The starting design is a 70-residue minibinder that lays its fifth strand alongside a strand of its target, a CASTOR ACT domain-containing protein from Ustilaginaceae. All structures and binding outcomes described here are computed, and none is measured.

Target sequence: MQADSDINDRQAAREWQSRKSTYPNLDVLIQPDKYLLARLPPSSSIPPSILKLLSTPTDSRGKPLFCTVSRTHNELSILVSTSVERSWNDLKAELEAAVAKGEDDGHGVDGPWRAFRIRGPMQFHLVGVLLEFSKCLAQRGISIFAVSTWDTDYICVKQSDFDNACKALEQDGWKVLDQAD

Starting design: GIEVEVNVWEEDGRRVYEIIIYNEDTGEIHGVVEFYSSDPNRELDIRGTAHQLGDGRVAVQLMFEERRRH

The predicted pose of the binder on its target:
């Protein structure tokens, strides 16, 4: 009984791995930017600098900045890129000024993070892709932050874990590619 | 709506994590993963939210964080 289940699990993994290598939509694209992750209390106002980023389609060179804001019952979560036109220290300081620091609440600013984007579009309509990607990293003790957009998934790891994350993904059969600006 | 359920237990002396993403109203399962801890001295804090988009895609936000942060 368990042997049959284990065999089926291994077969599913091999099928997934084969599809990874044959489907460009599953390519894992290394994002060039560094990211900051901020966790604010759920009732917090969105910082004006973040609102400006959300409303401004491009930087001065026409390159879009990554910014996502999620408000849930438990937090206001902000993930934002740092590498285009803005110094890391300036952005981090702005976010930290906006954060009410409470050690019990876990609010704060964390970074730098690096991001992987699955090329997409996600024609498979499966949450399983994100879950298997996340499992690969979590098994190696690599902390992640993952977020879906309409077309695809972004999976972030701490910069200090980035090289190990790339190795883990390649060992698991993902095709990991640099994405040029 | 769509829920992210995290189950944790021990099996053969190892900590097992299971993440299930499902529609709590219908019981439909959208995704499941299960894995073992590779470090018995570390625990993972796993949190997530999910919601279904207009075209049926389930959008997810997940955080896996080590508990030992001193």
């Amino acid at each position: 009984m368990q042997a049959d289940s284990d065999i089926n699990d291994r077969q599913a993994a091999r099928e997934w791995q084969s599809r990874k290598s044959t489907y460009p939509n599953l390519d894992v694209l290394i994002q060039p930017d560094k990211y900051l992750l901020a966790r604010l209390p759920p009732s917090s106002s969105i910082p004006p600098s973040i609102l400006k980023l959300l409303s401004t389609p491009t930087d001065s060179r026409g390159k879009p900045l990554f910014c996502t804001v999620s408000r849930t019952h438990n937090e206001l979560s902000i993930l934002v890129s740092t590498s285009v036109e803005r110094s890391w220290n300036d952005l981090k300081a702005e976010l930290e000024a906006a954060v009410a620091k409470g050690e019990d609440d876990g609010h704060g600013v964390d970074g730098p993070w690096r991001a992987f984007r699955i090329r997409g579009p996600m024609q498979f309509h499966l949450v399983g892709v994100l879950l298997e990607f996340s499992k690969c990293l979590a098994q190696r003790g690599i902390s992640i932050f993952a977020v879906s957009t309409w077309d695809t998934d972004y999976i972030c790891v701490k910069q200090s874990d980035f090289d190990n994350a790339c190795k883990a993904l390649e060992q698991d059969g993902w095709k990991v590619l640099d994405q040029a600006d | 709506g769509i829920e992210v359920e995290v189950n944790v237990w021990e099996e053969d002396g190892r900590r097992v994590y299971e993440i299930i993403i499902y529609n709590e109203d219908t019981g439909e399962i959208h995704g499941v993963v299960e894995f073992y801890s590779s470090d018995p001295n570390r625990e993972l804090d796993i949190r997530g939210t999910a919601h279904q988009l207009g075209d049926g895609r389930v959008a997810v936000q997940l955080m896996f964080e080590e508990r030992r942060r001193h």

Binder Val60, Leu62 and Ile64's starting counterpart

Binder Val60, Leu62 and Phe64 form backbone hydrogen bonds with target Ser148, Ala146 and Ile144, respectively, while binder Arg57 makes a salt bridge with target Asp153. Alongside, binder Ile19, Ile21, Val33 and Phe35 cover a helical target surface spanning Val127 to Gln139. Each design below is made from, and compared with, the best so far, called the parent. Swaps are always in the binder.

The first design combines p.Tyr36Leu and p.Phe64Ser. Tyr36 only grazes target Gln139, whereas Phe64 rests against target Ser134, Ala138 and Ile144. Introduced into the parent, the pair produces a large loss in predicted binding and is dropped. The binder cannot be placed reliably, so its new contacts are unknown. A small, polar serine plausibly leaves the surface under the ring uncovered, although neither swap is tested alone.

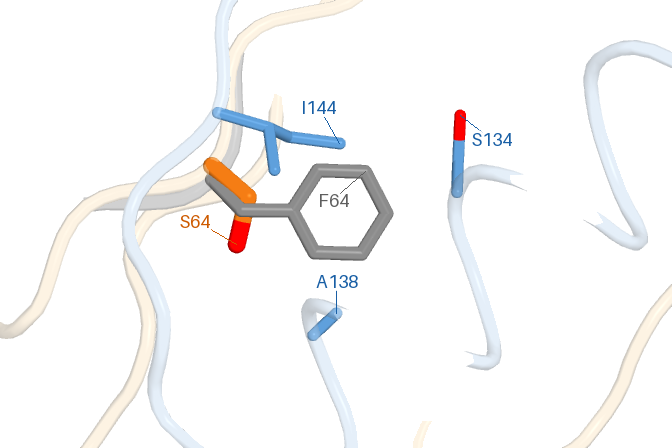
Binder p.Phe64Ser is shown with the old side chain in gray, the new one in orange, and target Ser134, Ala138 and Ile144 in blue. Each close-up shows one of several predicted models, with close polar atoms joined by dashes; a bond that most other predictions lack is treated as absent in the text.

The swap p.Glu66Val replaces a glutamate in marginal contact with target Gly141 and Ser143. Against the target, this variant is predicted to perform far better than the parent, and takes its place. Val66 nestles against the target loop from Gly141 to Ser143, with a backbone hydrogen bond to that serine. Binder Ser38 gains a backbone bond to target Gln139, and binder Leu44 reaches target Ala138, though binder Met63 loses target Leu37. Valine favors strands and needs no charge desolvated, which probably lets this end of the strand settle.

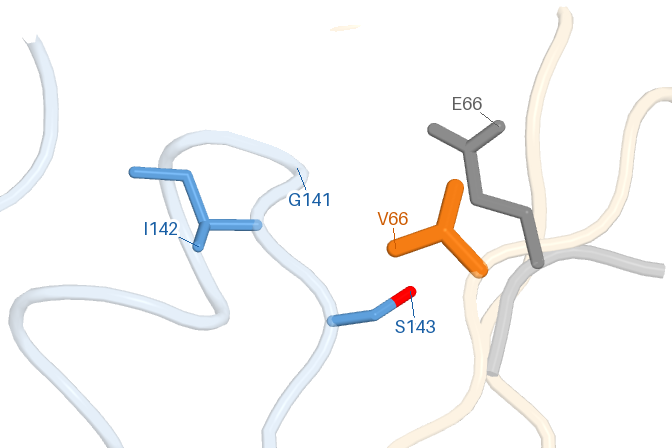
Binder p.Glu66Val is shown beside target Gly141, Ile142 and Ser143.

Next, p.Phe35Asn removes a ring lying across target Lys135, Ala138 and Gln139, and p.Asp55Lys reverses a loop charge at the fringe of target Phe124 and Trp150. This variant is a weaker predicted binder than the parent and is set aside. Asn35 keeps only target Lys135, Lys55 skims target His125, and binder Ser38 loses its bonds to target Gln139. New hydrogen bonds from binder Arg42 and Gln61 apparently fail to offset the reduced cover of the helix, though the charge reversal may also contribute.

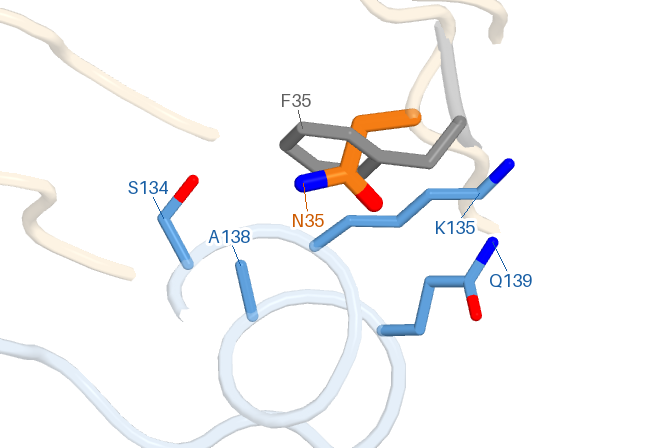
Binder p.Phe35Asn is shown with target Ser134, Lys135, Ala138 and Gln139.

Another design joins p.His30Tyr, at the edge of target Val127, with p.Leu62Val, where the backbone pairs with target Ala146. Carrying both, the modelled complex appears less stable, and the parent stays. Tyr30 remains peripheral and Val62 keeps the pairing, but binder Ser38 loses its backbone bond to target Gln139, and binder Leu44 leaves target Ala138. The shorter valine may fill the interface less well.

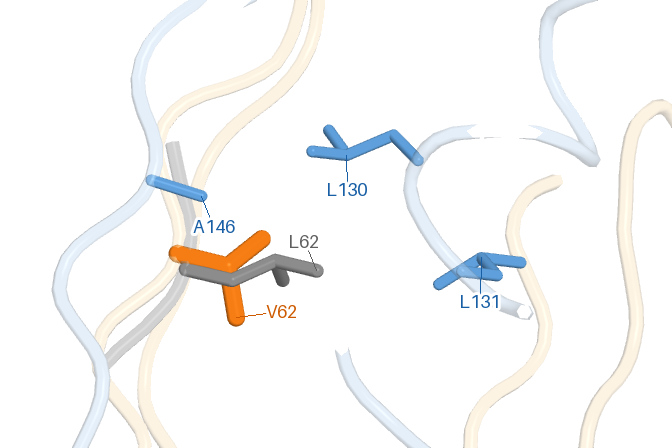
Binder p.Leu62Val is shown with target Leu130, Leu131 and Ala146.

The pair p.Ser37Ile and p.Phe64Ile alters a serine brushing target Gln139 and the ring over target Ser134, Ala138 and Ile144. Together they are predicted to make the binder bind better, and both are carried forward. Ile64 retains target Ala138 and Ile144 and the backbone pairing, while Ile37 lightly meets target Ala138 and Gln139. Binder Ser38 and Leu44 lose interactions, so contacts do not explain the gain. Isoleucine's preference for strands could help at either position.

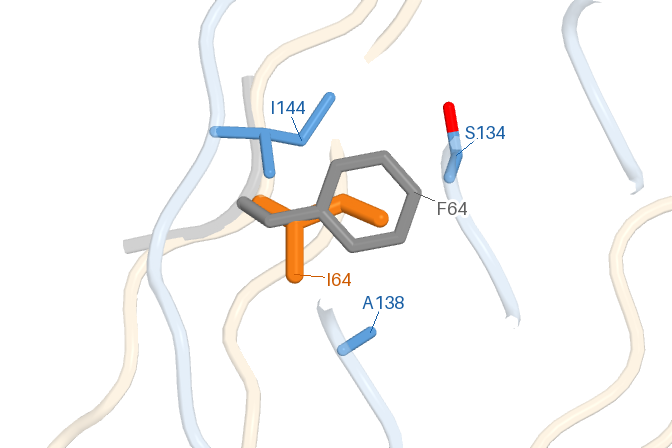
Binder p.Phe64Ile is shown against target Ser134, Ala138 and Ile144.

In the following design, p.Phe35Ile replaces the ring on target Lys135, Ala138 and Gln139, and p.Val58Ile enlarges a side chain resting on target Val127. Introduced into the parent, these swaps produce a gain in predicted binding, giving a new parent. Ile35 covers target Lys135 and Ala138, and Ile58 stays on target Val127. Binder Tyr36 gains a backbone hydrogen bond to target Gln139, while binder Val66 loses its packing against target Ser143. A closer nonpolar fit along the helix is a possible reason, with neither swap isolated.

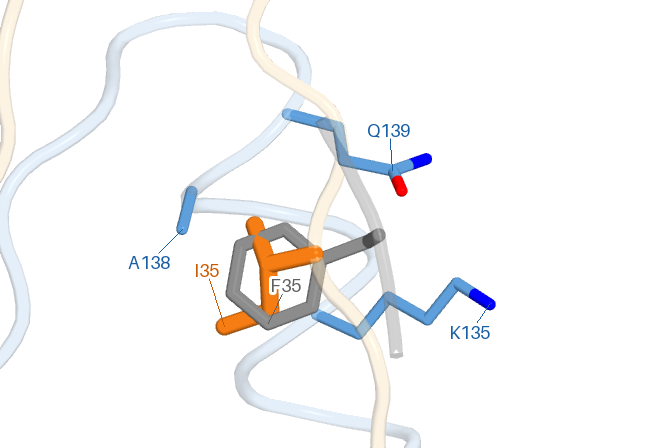
Binder p.Phe35Ile is shown with target Lys135, Ala138 and Gln139.

The swap p.Asp55Ala trims a loop aspartate that leans on target Trp150. Against the target, the variant is predicted to perform on par with the parent, which is retained. Ala55 has only a glancing contact with target Phe124, suggesting that the aspartate's packing adds little.

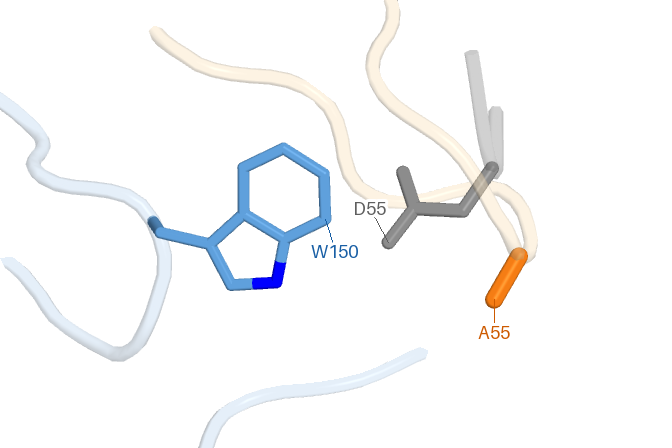
Binder p.Asp55Ala is shown near target Trp150.

With p.Tyr36Thr, the change falls on a residue whose backbone bonds to target Gln139. This variant is essentially no different from the parent in predicted binding and is not adopted. Thr36 makes the same bond, which presumably has no need of the ring.

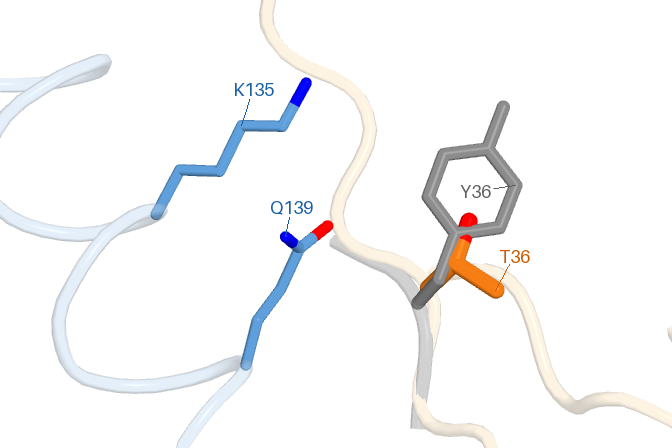
Binder p.Tyr36Thr is shown with target Lys135 and Gln139.

In the fourth strand, p.Arg42Met removes the charge from a side chain lying against target Gly141. The modelled complex appears about as stable as that of the parent, which stays. Met42 touches the same glycine, so the contact probably depends little on charge.

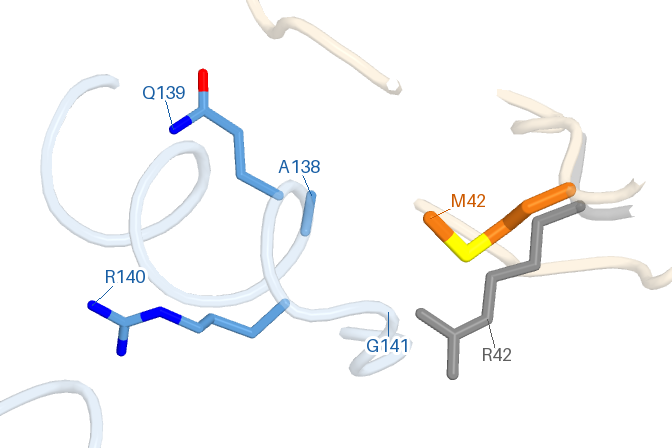
Binder p.Arg42Met is shown beside target Ala138, Gln139, Arg140 and Gly141.

The next design couples p.Glu34Arg, at a backbone hydrogen bond to target Lys135, with p.Met63Phe, over target Phe145. The pair leaves predicted binding about the same and is not kept. Arg34 preserves the bond, and Phe63 adds target Leu37, Trp113 and Ile144 to its neighbors. The broader contact brings no evident benefit, unless the two swaps offset each other.

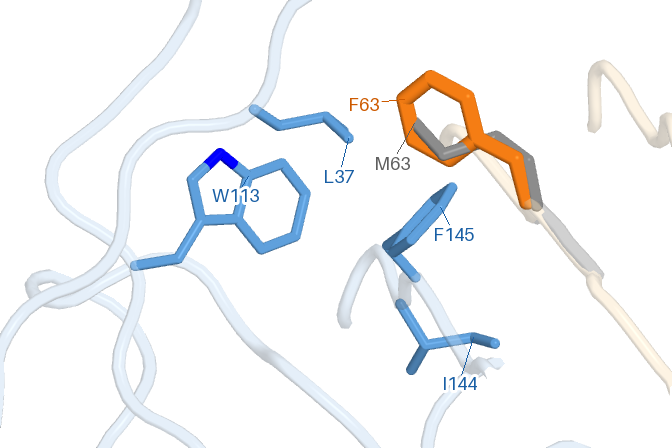
Binder p.Met63Phe is shown among target Leu37, Trp113, Ile144 and Phe145.

The swaps p.Leu44Met and p.Ile64His change a leucine just reaching target Ala138 and an isoleucine seated on target Ala138 and Ile144. Introduced into the parent, they produce a large loss in computed binding and are discarded. Met44 sits against target Ala138 and His64 hydrogen-bonds to target Ser134, but binder Leu62 and Val66 lose their packing against target Ile144 and Ile142, respectively. Burying a polar ring likely costs more than its bonds return. This fits the serine design at position 64, though both carry a second swap.

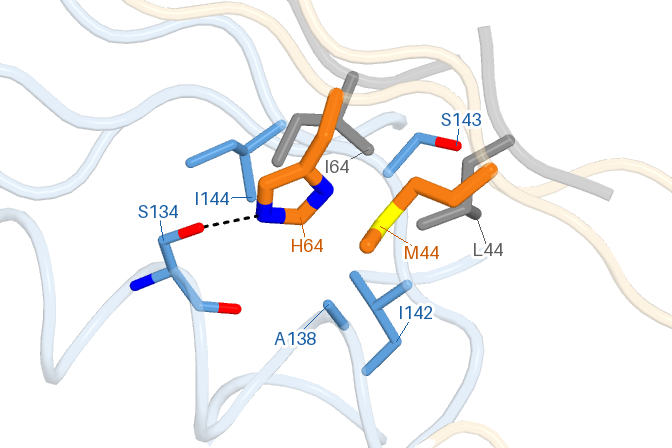
Binder p.Ile64His and p.Leu44Met are shown with target Ser134, Ala138, Ile142, Ser143 and Ile144.

Within the fifth strand, p.Ala59Gly affects a slight contact with target Ser148, and p.Arg67Leu a residue with no lasting partner. The variant is expected to perform on par with the parent, which stands. Gly59 stays marginal and Leu67 unengaged, suggesting that neither side chain carries the interface.

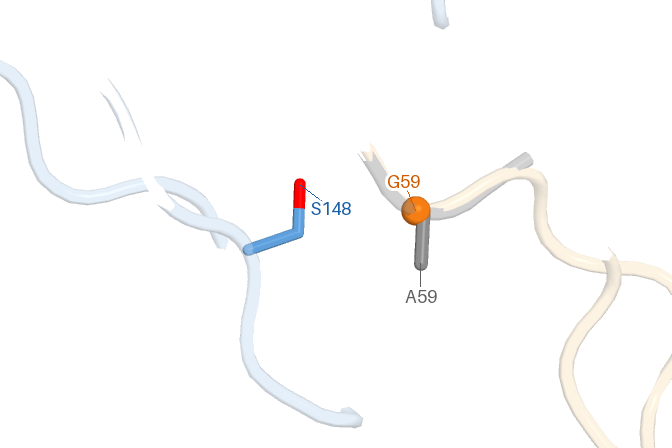
Binder p.Ala59Gly is shown next to target Ser148.

The pair p.His30Asn and p.Arg47Lys changes a histidine skirting target Val127 and a positive charge close to target Arg39. In predicted binding this variant is much like the parent, and it is not carried forward. Asn30 remains at the margin, and Lys47 still faces the like charge, so any repulsion presumably persists.

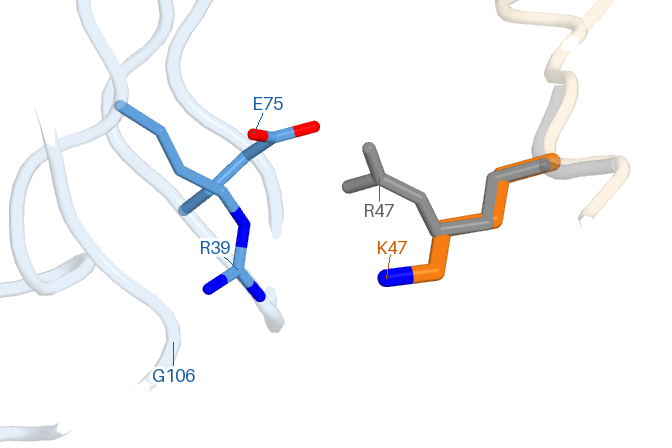
Binder p.Arg47Lys is shown with target Arg39, Glu75 and Gly106.

Another design combines p.Glu34Ile, at the backbone bond to target Lys135, with p.Val66Arg, where valine fits against target Gly141 and Ile142. Carrying these, the modelled complex appears far less stable, and the parent is kept. Both positions retain their backbone bonds, but Arg66 trades the loop packing for a hydrogen bond to the backbone of target Gly141. Since glutamate also fares poorly at position 66, a long, charged side chain there is the likelier cause.

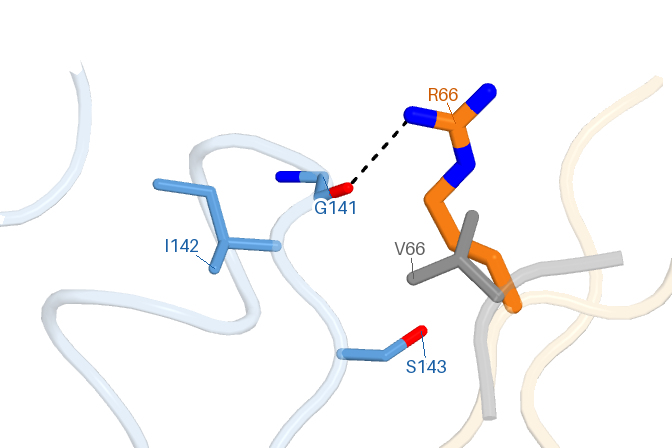
Binder p.Val66Arg is shown against target Gly141, Ile142 and Ser143.

With p.Ile37Glu and p.Leu62Val, the changes fall on an isoleucine bordering target Ala138 and Gln139 and a leucine that contacts target Ile144 and pairs with target Ala146. They are predicted to make the binder bind worse and are dropped. Glu37 finds no consistent partner, and Val62 keeps the pairing but loses target Ile144. Both designs containing Val62 fall behind, which suggests that leucine's reach matters, although neither isolates it.

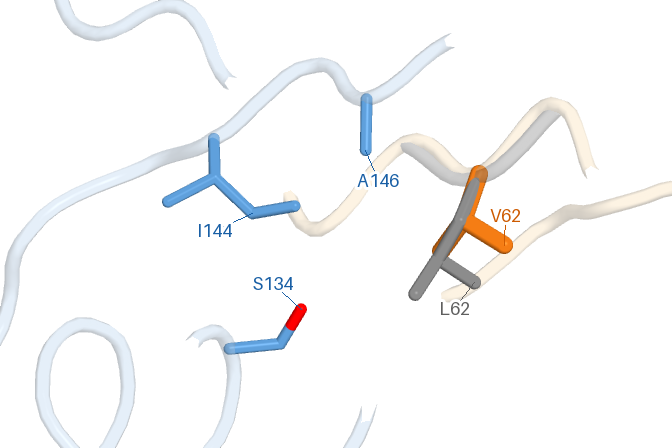
Binder p.Leu62Val is shown with target Ser134, Ile144 and Ala146.

The swap p.Gln61Val replaces a glutamine that hydrogen-bonds to target Ser70 and lies on target Phe145. Introduced into the parent, it produces no net change in predicted binding and is not adopted. Val61 keeps the ring contact without the bond, so the bond may be worth little, or valine's strand preference may compensate.

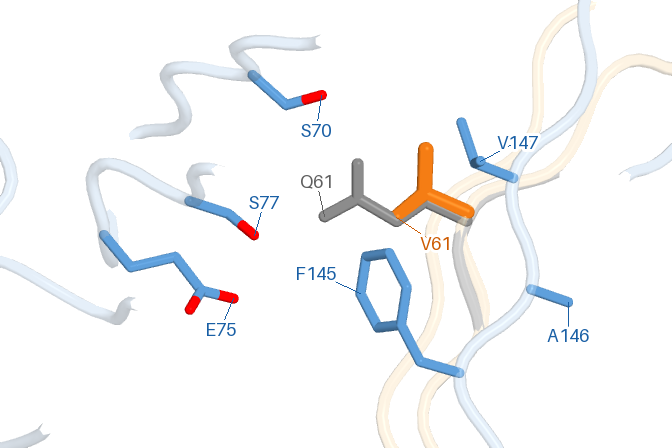
Binder p.Gln61Val is shown with target residues including Ser70, Ser77 and Phe145.

The swap p.Arg42Ile shortens the side chain resting on target Gly141. Against the target, the variant is predicted to perform about as well as the parent, which remains. Ile42 only brushes that glycine, while binder Val66 regains packing against target Ser143. As with methionine, position 42 seems tolerant.

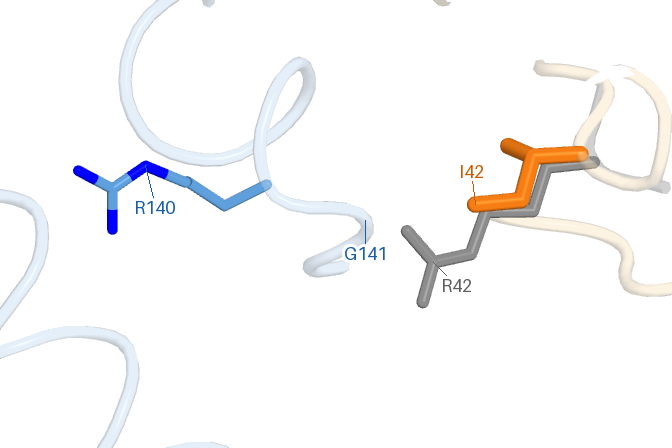
Binder p.Arg42Ile is shown near target Arg140 and Gly141.

The best design overall carries p.Phe35Ile, p.Ser37Ile, p.Val58Ile, p.Phe64Ile and p.Glu66Val. Its interface is modelled with confidence, and its predicted binding is far better than that of the starting design.

Final design: GIEVEVNVWEEDGRRVYEIIIYNEDTGEIHGVVEIYISDPNRELDIRGTAHQLGDGRIAVQLMIEVRRRH

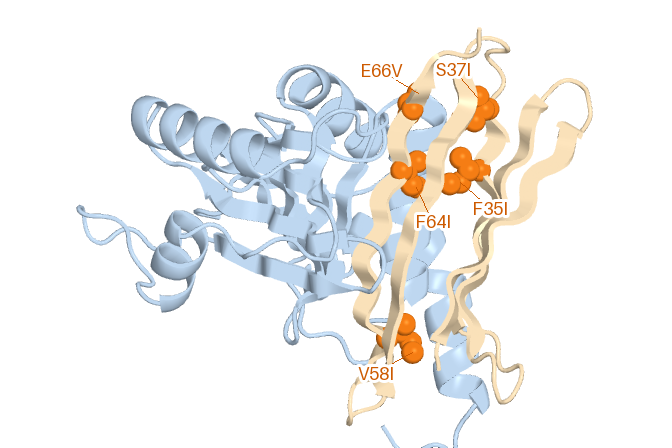
The final complex is shown with the target in pale blue, the binder in pale orange, and the side chains that differ from the start as orange spheres.

For this target, the predictions favor a binder strand that pairs through positions 60, 62 and 64 with target Ser148, Ala146 and Ile144, flanked by nonpolar cover for the target helix. The clearest preference is for a compact valine at binder position 66, against the target loop. Leucine at 62 and isoleucines at 35, 37, 58 and 64 are also favored, on the evidence of paired swaps only. Binder Ile21 and Val33 on the helix, and Arg57 with its salt bridge to target Asp153, persist in the final interface but are never varied. Binder positions 36, 42, 55 and 61 accept the single swaps tried without gain. The predictions argue against charged residues at 66, polar ones at 35 or 64, and a shorter side chain at 62, and more generally against trading nonpolar packing at these sites for an extra hydrogen bond.